The target is the Thoeris protein ThsB TIR-like domain-containing protein from bacteria.

Target sequence: MAKKKVFVSFDYTNDKHYKFLLNAWDANKNLDFVFNDCSSDEIQSNNIPTIRGGLTRRINTTTYTLVIVGKEANKQHKDHVDIGYKNWINFEVAKSKEHGNKLVAVKLDKSYESPDQLLNSGAKWAMSFSQDAIIKALNEA

Starting minibinder sequence: DKEDKEEKEEKEDMKMLKNLYNTIKDFKDQPDQDFTFEIDNVDITLTKKDGKLTIKLKQKKGKKRTKRDSKIYDFIDKIQ

Computed backbone of the complex, before any changes:
């Protein structure tokens, strides 16, 4: 049975270990989901239009988007004007909505500000980084 | 094919262990904090205090150690 493809939107600098943990979970055959990831930092280019295109193509191969809401998930990026959104996570959420992806978010701490693009998006929430909470949110989306 | 099944399992185990290693490596660069997560039936707690990393493993209550769980214990023992 083919697993459902999930795009993981995350802050590469601060939250990369959460992405690695999701990938470690993928080695478990009991999950119905596979977590694909492509942060802007993993696209080998400094050209903003190229990065936008690469991220969009990656999102368009998926049906779910999981947002990791860490400390700086809604922090303004220095290149926000060229990105067209406050930061890359907001770009990725916006493109996920345009593609019709189901949205799930995990809030790492109640005090952390959610990306603007998740406001009124209908996203399902995991309120901690636990496998049970994340899988439940994915199944409800 | 028994040989194909074993090769697939080895690749999956290596993917899990590689990502566990990368989780720990990235965590070492973070400020002092605790991070608890699970892989299979093993609860793993990373603690960074005063710049020192401590790794604690605990089998989930009521869950027997599987062959795959044992690879997690062995891996952590090697890197400590």
């Amino acid at each position: 049975m083919a697993k459902k493809k999930v795009f993981v939107s995350f802050d590469y600098t601060n939250d990369k270990h959460y992405k690695f943990l999701l990938n470690a979970w993928d080695a478990n055959k009991n999950l119905d989901f596979v977590f694909n990831d492509c942060s802007s930092d993993e696209i080998q280019s400094n050209n903003i239009p190229t990065i936008r295109g690469g991220l969009t193509r990656r999102i368009n191969t998926t049906t779910y988007t999981l947002v990791i809401v860490g400390k700086e998930a809604n922090k303004q990026h220095k290149d926000h004007v060229d990105i067209g959104y406050k930061n890359w996570i907001n770009f990725e959420v916006a493109k996920s909505k345009e593609h019709g992806n189901k949205l799930v978010a995990v809030k790492l701490d109640k005090s952390y500000e959610s990306p603007d693009q998740l406001l009124n998006s209908g996203a399902k929430w995991a309120m901690s980084f636990s496998q049970d909470a994340i899988i439940k949110a994915l199944n409800e989306a | 094919d028994k040989e194909d099944k074993e090769e697939k399992e080895e690749k999956e185990d290596m993917k899990m262990l590689k990502n566990l290693y990368n989780t720990i490596k990235d965590f070492k660069d973070q400020p002092d904090q605790d991070f608890t997560f699970e892989i299979d039936n093993v609860d793993i707690t990373l603690t960074k205090k005063d710049g020192k990393l401590t790794i604690k493993l605990k089998q989930k209550k009521g869950k027997k150690r599987t062959k795959r769980d044992s690879k997690i214990y062995d891996f952590i023992d090697k890197i400590q």

Every structure and outcome here is a computer prediction, with nothing measured in a laboratory.

## Mutant 1

The starting design is the first incumbent, the one to beat. Its Glu12 grazes target Ala27 and Lys29, Lys15 forms a salt bridge with target Asp26, and Asn19 rests against target Asn23 and Ala24. Will changing glutamate 12 to tyrosine, lysine 15 to threonine and asparagine 19 to leucine make it bind worse?

Prediction: Yes, worse.

No reliable binding pose emerges. Losing the salt bridge may contribute, but the three effects cannot be separated.

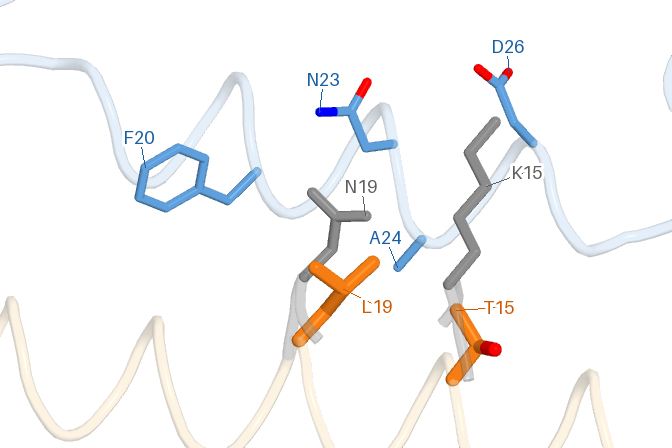
Asparagine 19 to leucine and lysine 15 to threonine, with old side chains gray, new ones orange, and target Phe20, Asn23, Ala24 and Asp26 blue. Dashes in these pictures mark polar contacts in a single prediction; a bond that most other predictions lack is treated as absent in the text.

## Mutant 2

Lys8, in the binder's first helix, makes no lasting target contact. What does lysine 8 to tyrosine do to affinity?

Prediction: Nothing meaningful; affinity holds steady.

Tyr8 finds no steady partner either, although binder Glu12 settles against target Ala27. The position probably lies outside the interface, and the incumbent stays.

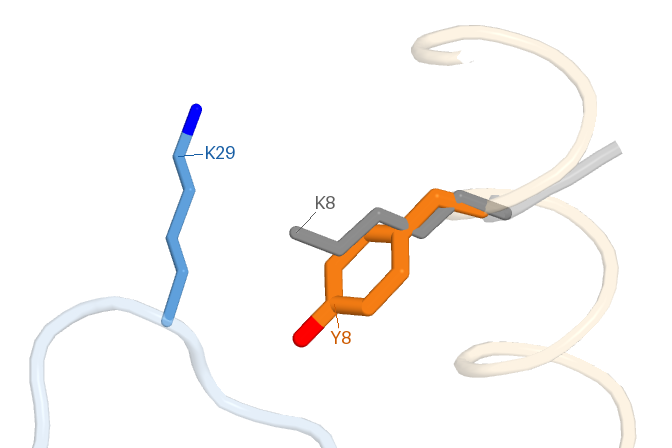
Lysine 8 to tyrosine, with target Lys29.

## Mutant 3

Phe37, on the binder's first strand, lies against target Leu21. If built, would a phenylalanine 37 to leucine mutant outbind the incumbent?

Prediction: Probably not; it would fall short.

The mutant cannot be placed with confidence. Leucine is also hydrophobic, so the ring's size or flat shape seems to matter.

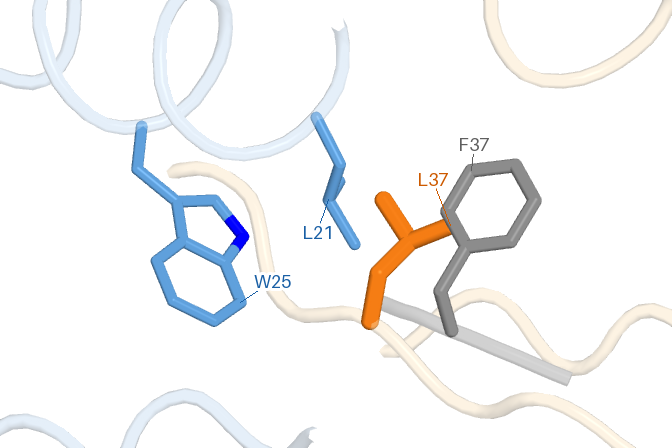
Phenylalanine 37 to leucine, with target Leu21 and Trp25.

## Mutant 4

On the same strand, binder Phe35 touches target His17 and Tyr18. What is the binding consequence of phenylalanine 35 to tryptophan?

Prediction: None.

Trp35 keeps only the contact with target His17, to which binder Asp26 loses its hydrogen bonds. Gains elsewhere may compensate, including binder Thr23 meeting target Leu21 and binder Glu38 hydrogen bonding to the backbone of target Gln131. The incumbent keeps Phe35.

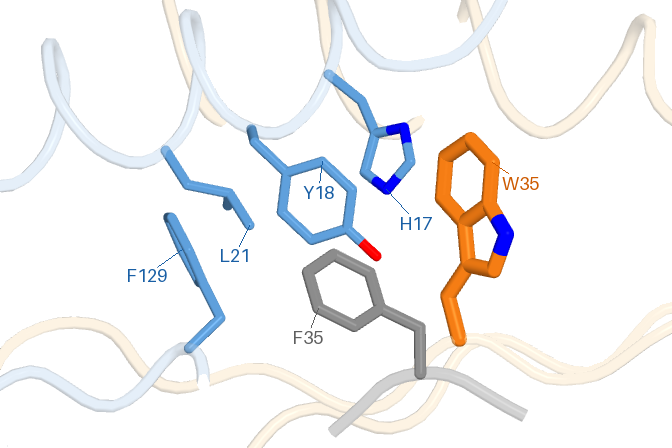
Phenylalanine 35 to tryptophan, with target His17, Tyr18, Leu21 and Phe129.

## Mutant 5

Farther along the strand, binder Ile39 leans on target Leu21. Which way does affinity move with isoleucine 39 to leucine?

Prediction: Upward.

Leu39 contacts target Ala24 and Asn28 instead. Leucine branches farther from the backbone than isoleucine, which may let the same nonpolar bulk fit better along the target helix. This mutant becomes the incumbent.

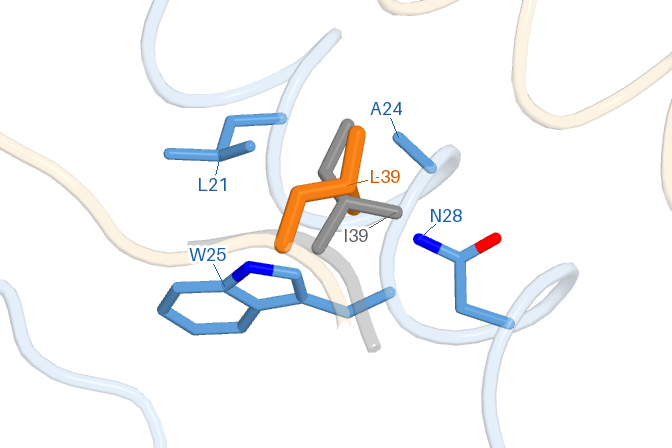
Isoleucine 39 to leucine, with target Leu21, Ala24, Trp25 and Asn28.

## Mutant 6

Binder Phe35 now nestles among target His17, Tyr18, Leu21 and Phe129. Does phenylalanine 35 to glutamine leave the target more firmly bound?

Prediction: No, far less firmly.

No convincing complex forms. This largely aromatic, nonpolar patch probably offers a polar amide little in exchange for the water it must shed.

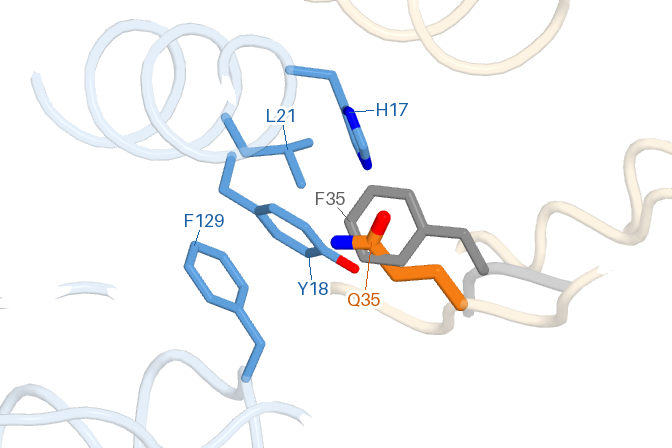
Phenylalanine 35 to glutamine, with target His17, Tyr18, Leu21 and Phe129.

## Mutant 7

Asn19, in the binder's first helix, sits against target Asn23 and Ala24. Is an asparagine 19 to valine mutant going to bind worse?

Prediction: Yes, far worse.

The binder's placement becomes uncertain. Valine's side chain cannot hydrogen bond and branches close to the helix backbone, and either trait could spoil the fit.

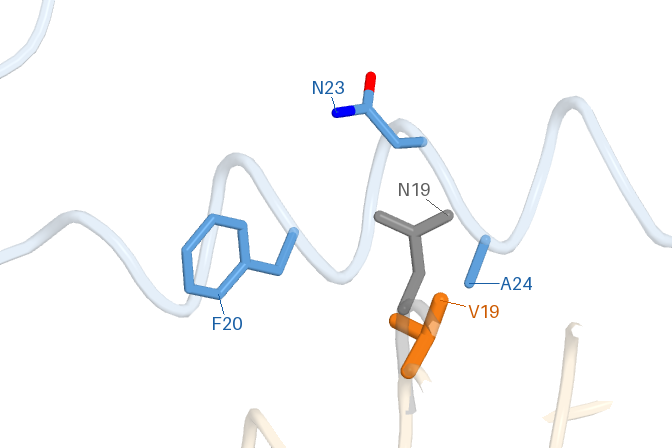
Asparagine 19 to valine, with target Phe20, Asn23 and Ala24.

## Mutant 8

The binder's strand residue Glu38 makes a backbone hydrogen bond to target Trp25, touches target Gln131 and lies near the like charge of target Asp132. What does glutamate 38 to histidine do to affinity?

Prediction: Lowers it sharply.

No dependable pose remains. Removing a charge repulsion looks helpful, but any benefit is apparently outweighed, perhaps because the ring fits poorly beside target Gln131.

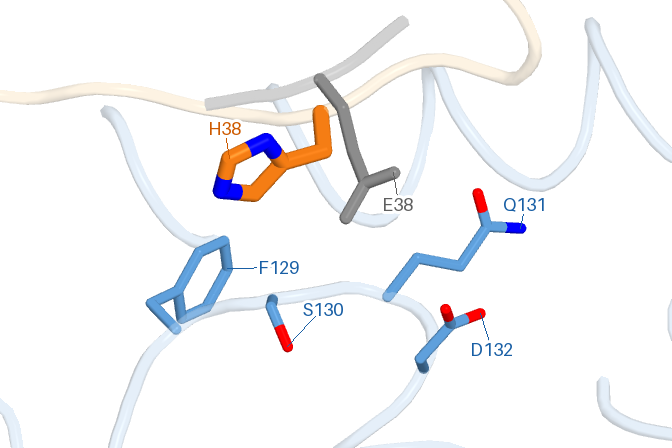
Glutamate 38 to histidine, overlaid on the incumbent's pose, with target Phe129, Ser130, Gln131 and Asp132.

## Mutant 9

Binder Leu39 rests on target Ala24 and Asn28. Assuming a leucine 39 to asparagine mutant were built, would it beat the incumbent at binding?

Prediction: Probably not; it would fall far short.

The mutant has no well-defined position on the target. Asparagine resembles leucine in outline but is polar, which suggests that this site needs nonpolar character as well as shape.

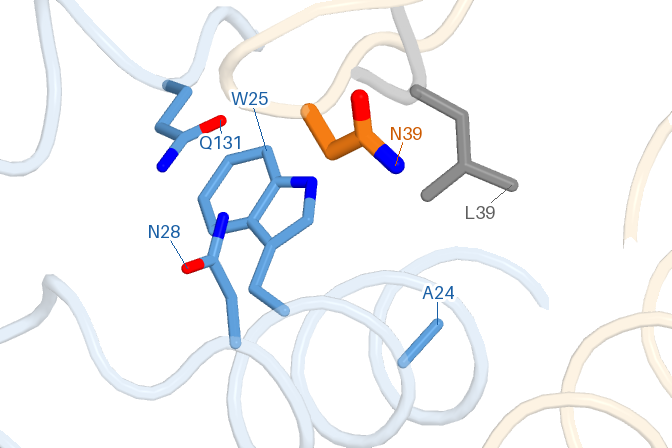
Leucine 39 to asparagine, with target Ala24, Trp25, Asn28 and Gln131.

## Mutant 10

Phe27, in the binder's first helix, only brushes target His17. What verdict describes the effect of phenylalanine 27 to alanine on binding?

Prediction: Decline, and a steep one.

No trustworthy pose is found, which so faint a contact does not explain. The large side chain may support the binder's own fold.

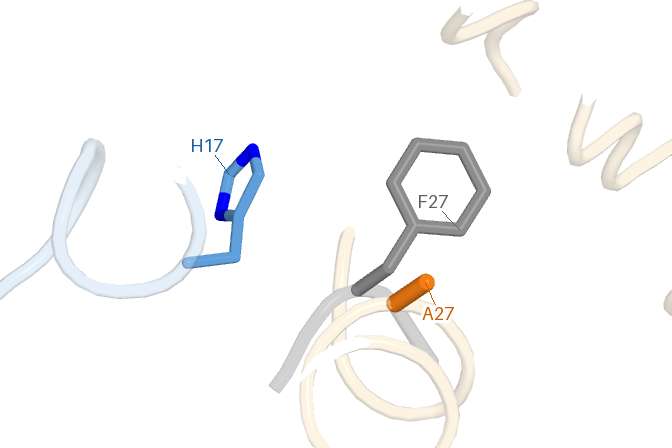
Phenylalanine 27 to alanine, with target His17.

## Mutant 11

Binder Asn19 touches target Asn23 and Ala24. Gln30, in a binder loop, meets target Asn14 and His17 and hydrogen bonds to the backbone of Thr13. Arg68, in the binder's second helix, meets target Asn28 and hydrogen bonds to the backbone of Ala27. Where does affinity go with asparagine 19 to glutamate, glutamine 30 to valine and arginine 68 to glutamate?

Prediction: Far downward.

The complex is no longer modelled reliably. Lost hydrogen bonds and added negative charge are plausible causes, but no single replacement can be blamed.

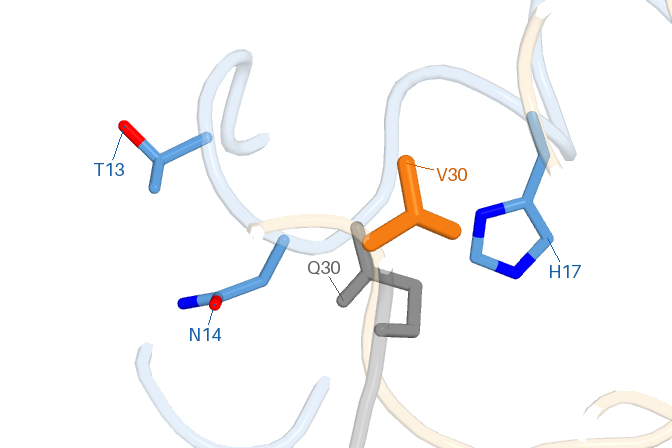
Glutamine 30 to valine, overlaid on the incumbent's pose, with target Thr13, Asn14 and His17.

## Mutant 12

Thr23, in the binder's first helix, touches target His17 and hydrogen bonds to the backbone of target Leu21. Is the target held more firmly after changing threonine 23 to serine?

Prediction: Yes, more firmly.

Ser23 lies against both residues and bonds to the backbone of target His17 instead. Dropping a methyl group may give the hydroxyl room to find a better position. Ser23 joins Leu39 in the incumbent.

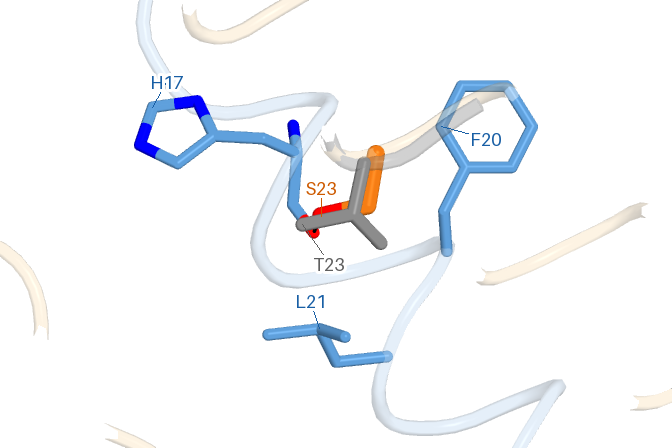
Threonine 23 to serine, with target His17, Phe20 and Leu21.

## Mutant 13

Binder Leu20 skims target Leu21, binder Glu38 hydrogen bonds to target Trp25 and Gln131, and binder Arg68 to target Ala27. Will leucine 20 to methionine, glutamate 38 to leucine and arginine 68 to leucine make binding worse?

Prediction: Yes, worse.

In the binder, Met20 has no steady partner, Leu38 keeps only the backbone bond to target Trp25, and Leu68 just grazes target Asn28. Binder Met16 and Phe27 gain contact, while Ser23 loses target Leu21. The missing side-chain hydrogen bonds may explain the decline.

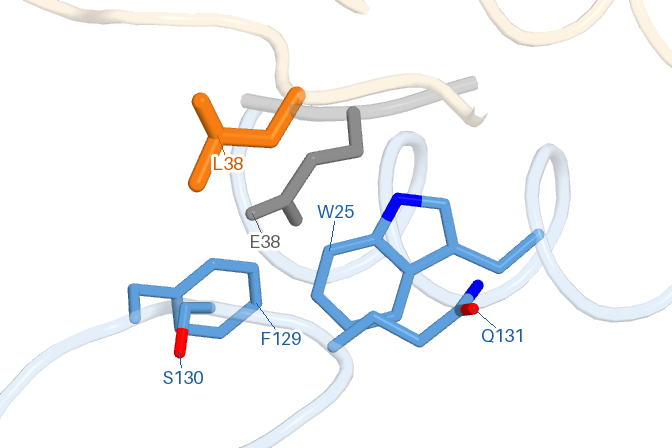
Glutamate 38 to leucine, with target Trp25, Phe129, Ser130 and Gln131.

## Mutant 14

Binder Asn19 contacts target Asn23 and Ala24, while binder Asn22 and Phe37 rest on target Phe20 and Leu21, respectively. What do asparagine 19 to serine, asparagine 22 to lysine and phenylalanine 37 to valine do to affinity?

Prediction: They lower it greatly.

No clear pose survives. Positions 19 and 37 are suspects, since each is sensitive when changed alone.

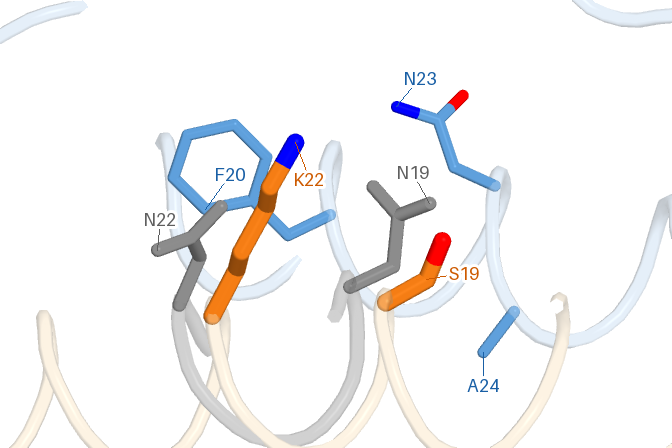
Asparagine 19 to serine and asparagine 22 to lysine, with target Phe20, Asn23 and Ala24.

## Mutant 15

Binder Phe27 still makes only glancing contact with target His17. Would a phenylalanine 27 to isoleucine mutant, once built, outbind the incumbent?

Prediction: Probably not; they would be even.

Ile27 sits against target His17. Set beside the alanine result, this suggests that hydrophobic bulk matters here and the ring is optional. The incumbent keeps Phe27.

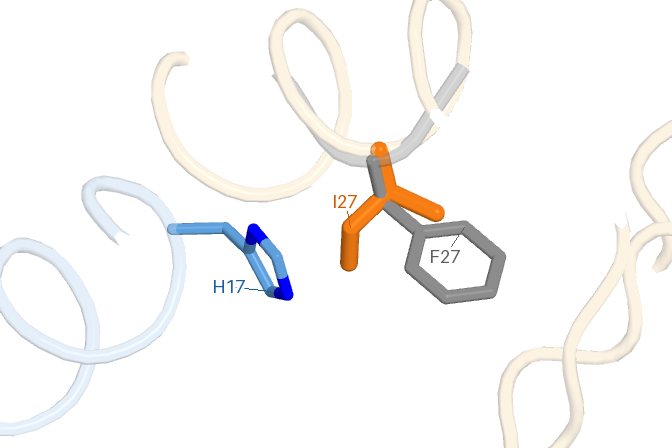
Phenylalanine 27 to isoleucine, with target His17.

## Mutant 16

With Ser23 in place, binder Phe35 still touches target His17, Tyr18, Leu21 and Phe129. What does phenylalanine 35 to glutamine mean for binding now?

Prediction: Decline, again a large one.

The pose is once more uncertain, reinforcing the inference that this patch needs a nonpolar partner.

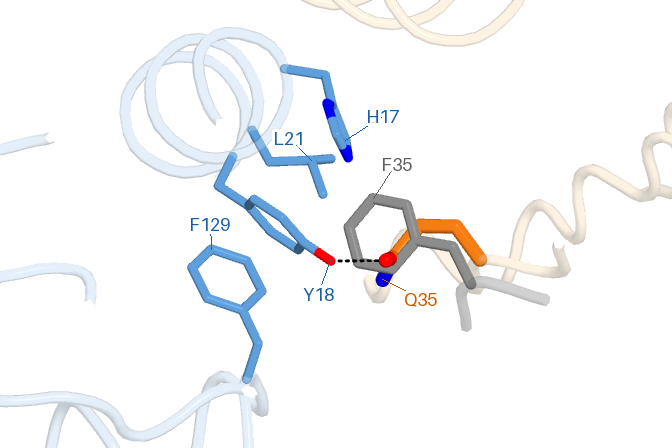
Phenylalanine 35 to glutamine, with target His17, Tyr18, Leu21 and Phe129.

## Mutant 17

Binder Glu12 brushes target Ala27 and Lys29, binder Gln30 touches target Asn14 and His17, and binder Glu38 hydrogen bonds to target Trp25 and Gln131. Which way does affinity move with glutamate 12 to phenylalanine, glutamine 30 to lysine and glutamate 38 to aspartate?

Prediction: Nowhere; it stays about level.

Phe12 rests on target Ala27, Lys30 keeps its neighbors and bonds to the backbone of target Thr13, and Asp38 retains the hydrogen bonds. Preserved interactions may explain the tie, though opposing effects could cancel. The incumbent stays.

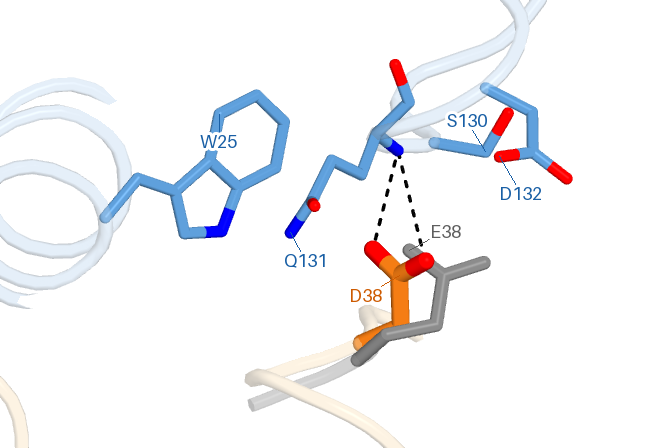
Glutamate 38 to aspartate, with target Trp25, Ser130, Gln131 and Asp132.

## Mutant 18

Binder Phe35 spans target His17, Tyr18, Leu21 and Phe129. Does phenylalanine 35 to isoleucine leave the target more firmly bound?

Prediction: Yes, more firmly.

Ile35 touches only target Tyr18, while binder Phe27 closes onto target His17. Contacts alone do not explain the gain, but a smaller side chain that remains hydrophobic may let its neighbors settle. Ile35 enters the incumbent.

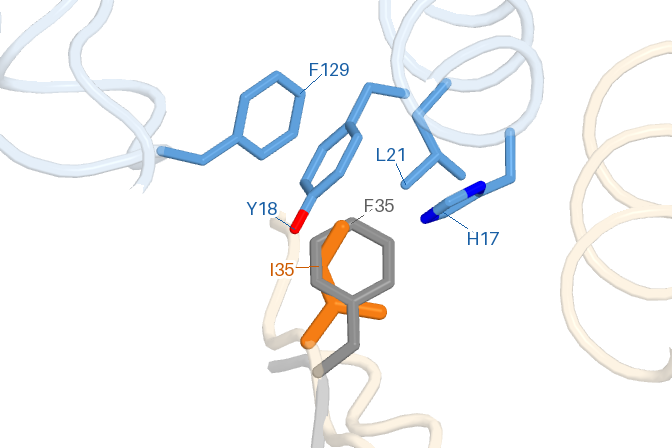
Phenylalanine 35 to isoleucine, with target His17, Tyr18, Leu21 and Phe129.

## Mutant 19

Binder Asn22 lies on target Phe20, the binder's loop residue Asp40 grazes target Asn28, and Phe75 in its second helix has no steady target contact. Will asparagine 22 to lysine, aspartate 40 to glycine and phenylalanine 75 to leucine make binding worse?

Prediction: No, better.

Lys22 stays on target Phe20, while Gly40 and Leu75 make no lasting target contact. Binder Met16 reaches target Ala24, and binder Glu9 loses a salt bridge to target Lys29. Lysine's long chain may cover the ring better, or glycine may relax the loop, but the credit cannot be divided. All three replacements are kept.

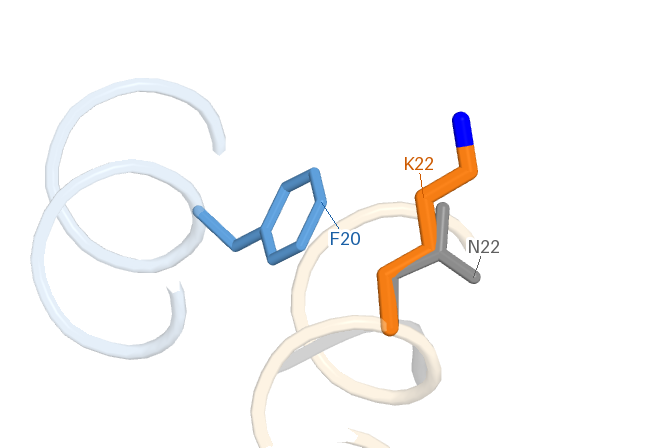
Asparagine 22 to lysine, with target Phe20.

## What the target wants

The best design is mutant 19, predicted to bind far better than the start. It carries Lys22, Ser23, Ile35, Leu39, Gly40 and Leu75.

Final sequence: DKEDKEEKEEKEDMKMLKNLYKSIKDFKDQPDQDITFELGNVDITLTKKDGKLTIKLKQKKGKKRTKRDSKIYDLIDKIQ

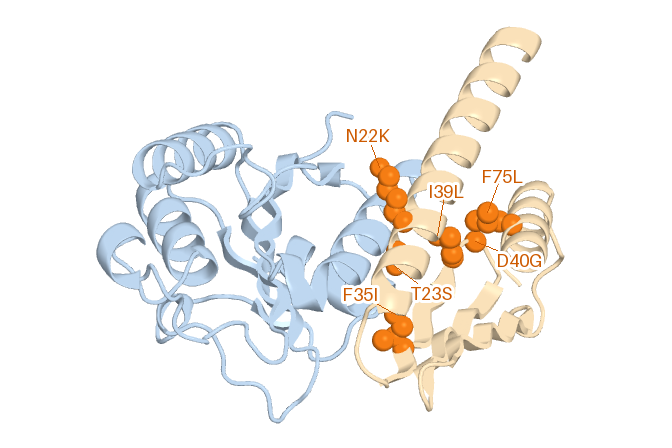
The final complex, with the target pale blue, the binder pale orange and side chains that differ from the start as orange spheres.

The predictions favor a binder whose first helix and first strand cover the target's helical stretch from Thr13 to Asn28. On the binder helix, they favor Asn19 hydrogen bonding to target Asn23, a small hydroxyl at 23 for the backbone of target His17, and a bulky hydrophobic residue at 27. Binder Lys22 lies on target Phe20, though its benefit is never isolated. Binder Asp26, never varied, forms a salt bridge with target Lys16 and hydrogen bonds to target His17.

On the binder strand, they favor nonpolar side chains of particular shapes: isoleucine at 35 against target Tyr18, phenylalanine at 37 against target Leu21, and leucine at 39 against target Ala24. An acidic residue at 38 fares best among those tried, despite nearby target Asp132.

The predictions argue against polar amides at binder positions 35 and 39, alanine at 27, valine at 19, histidine at 38 and a smaller aliphatic residue at 37.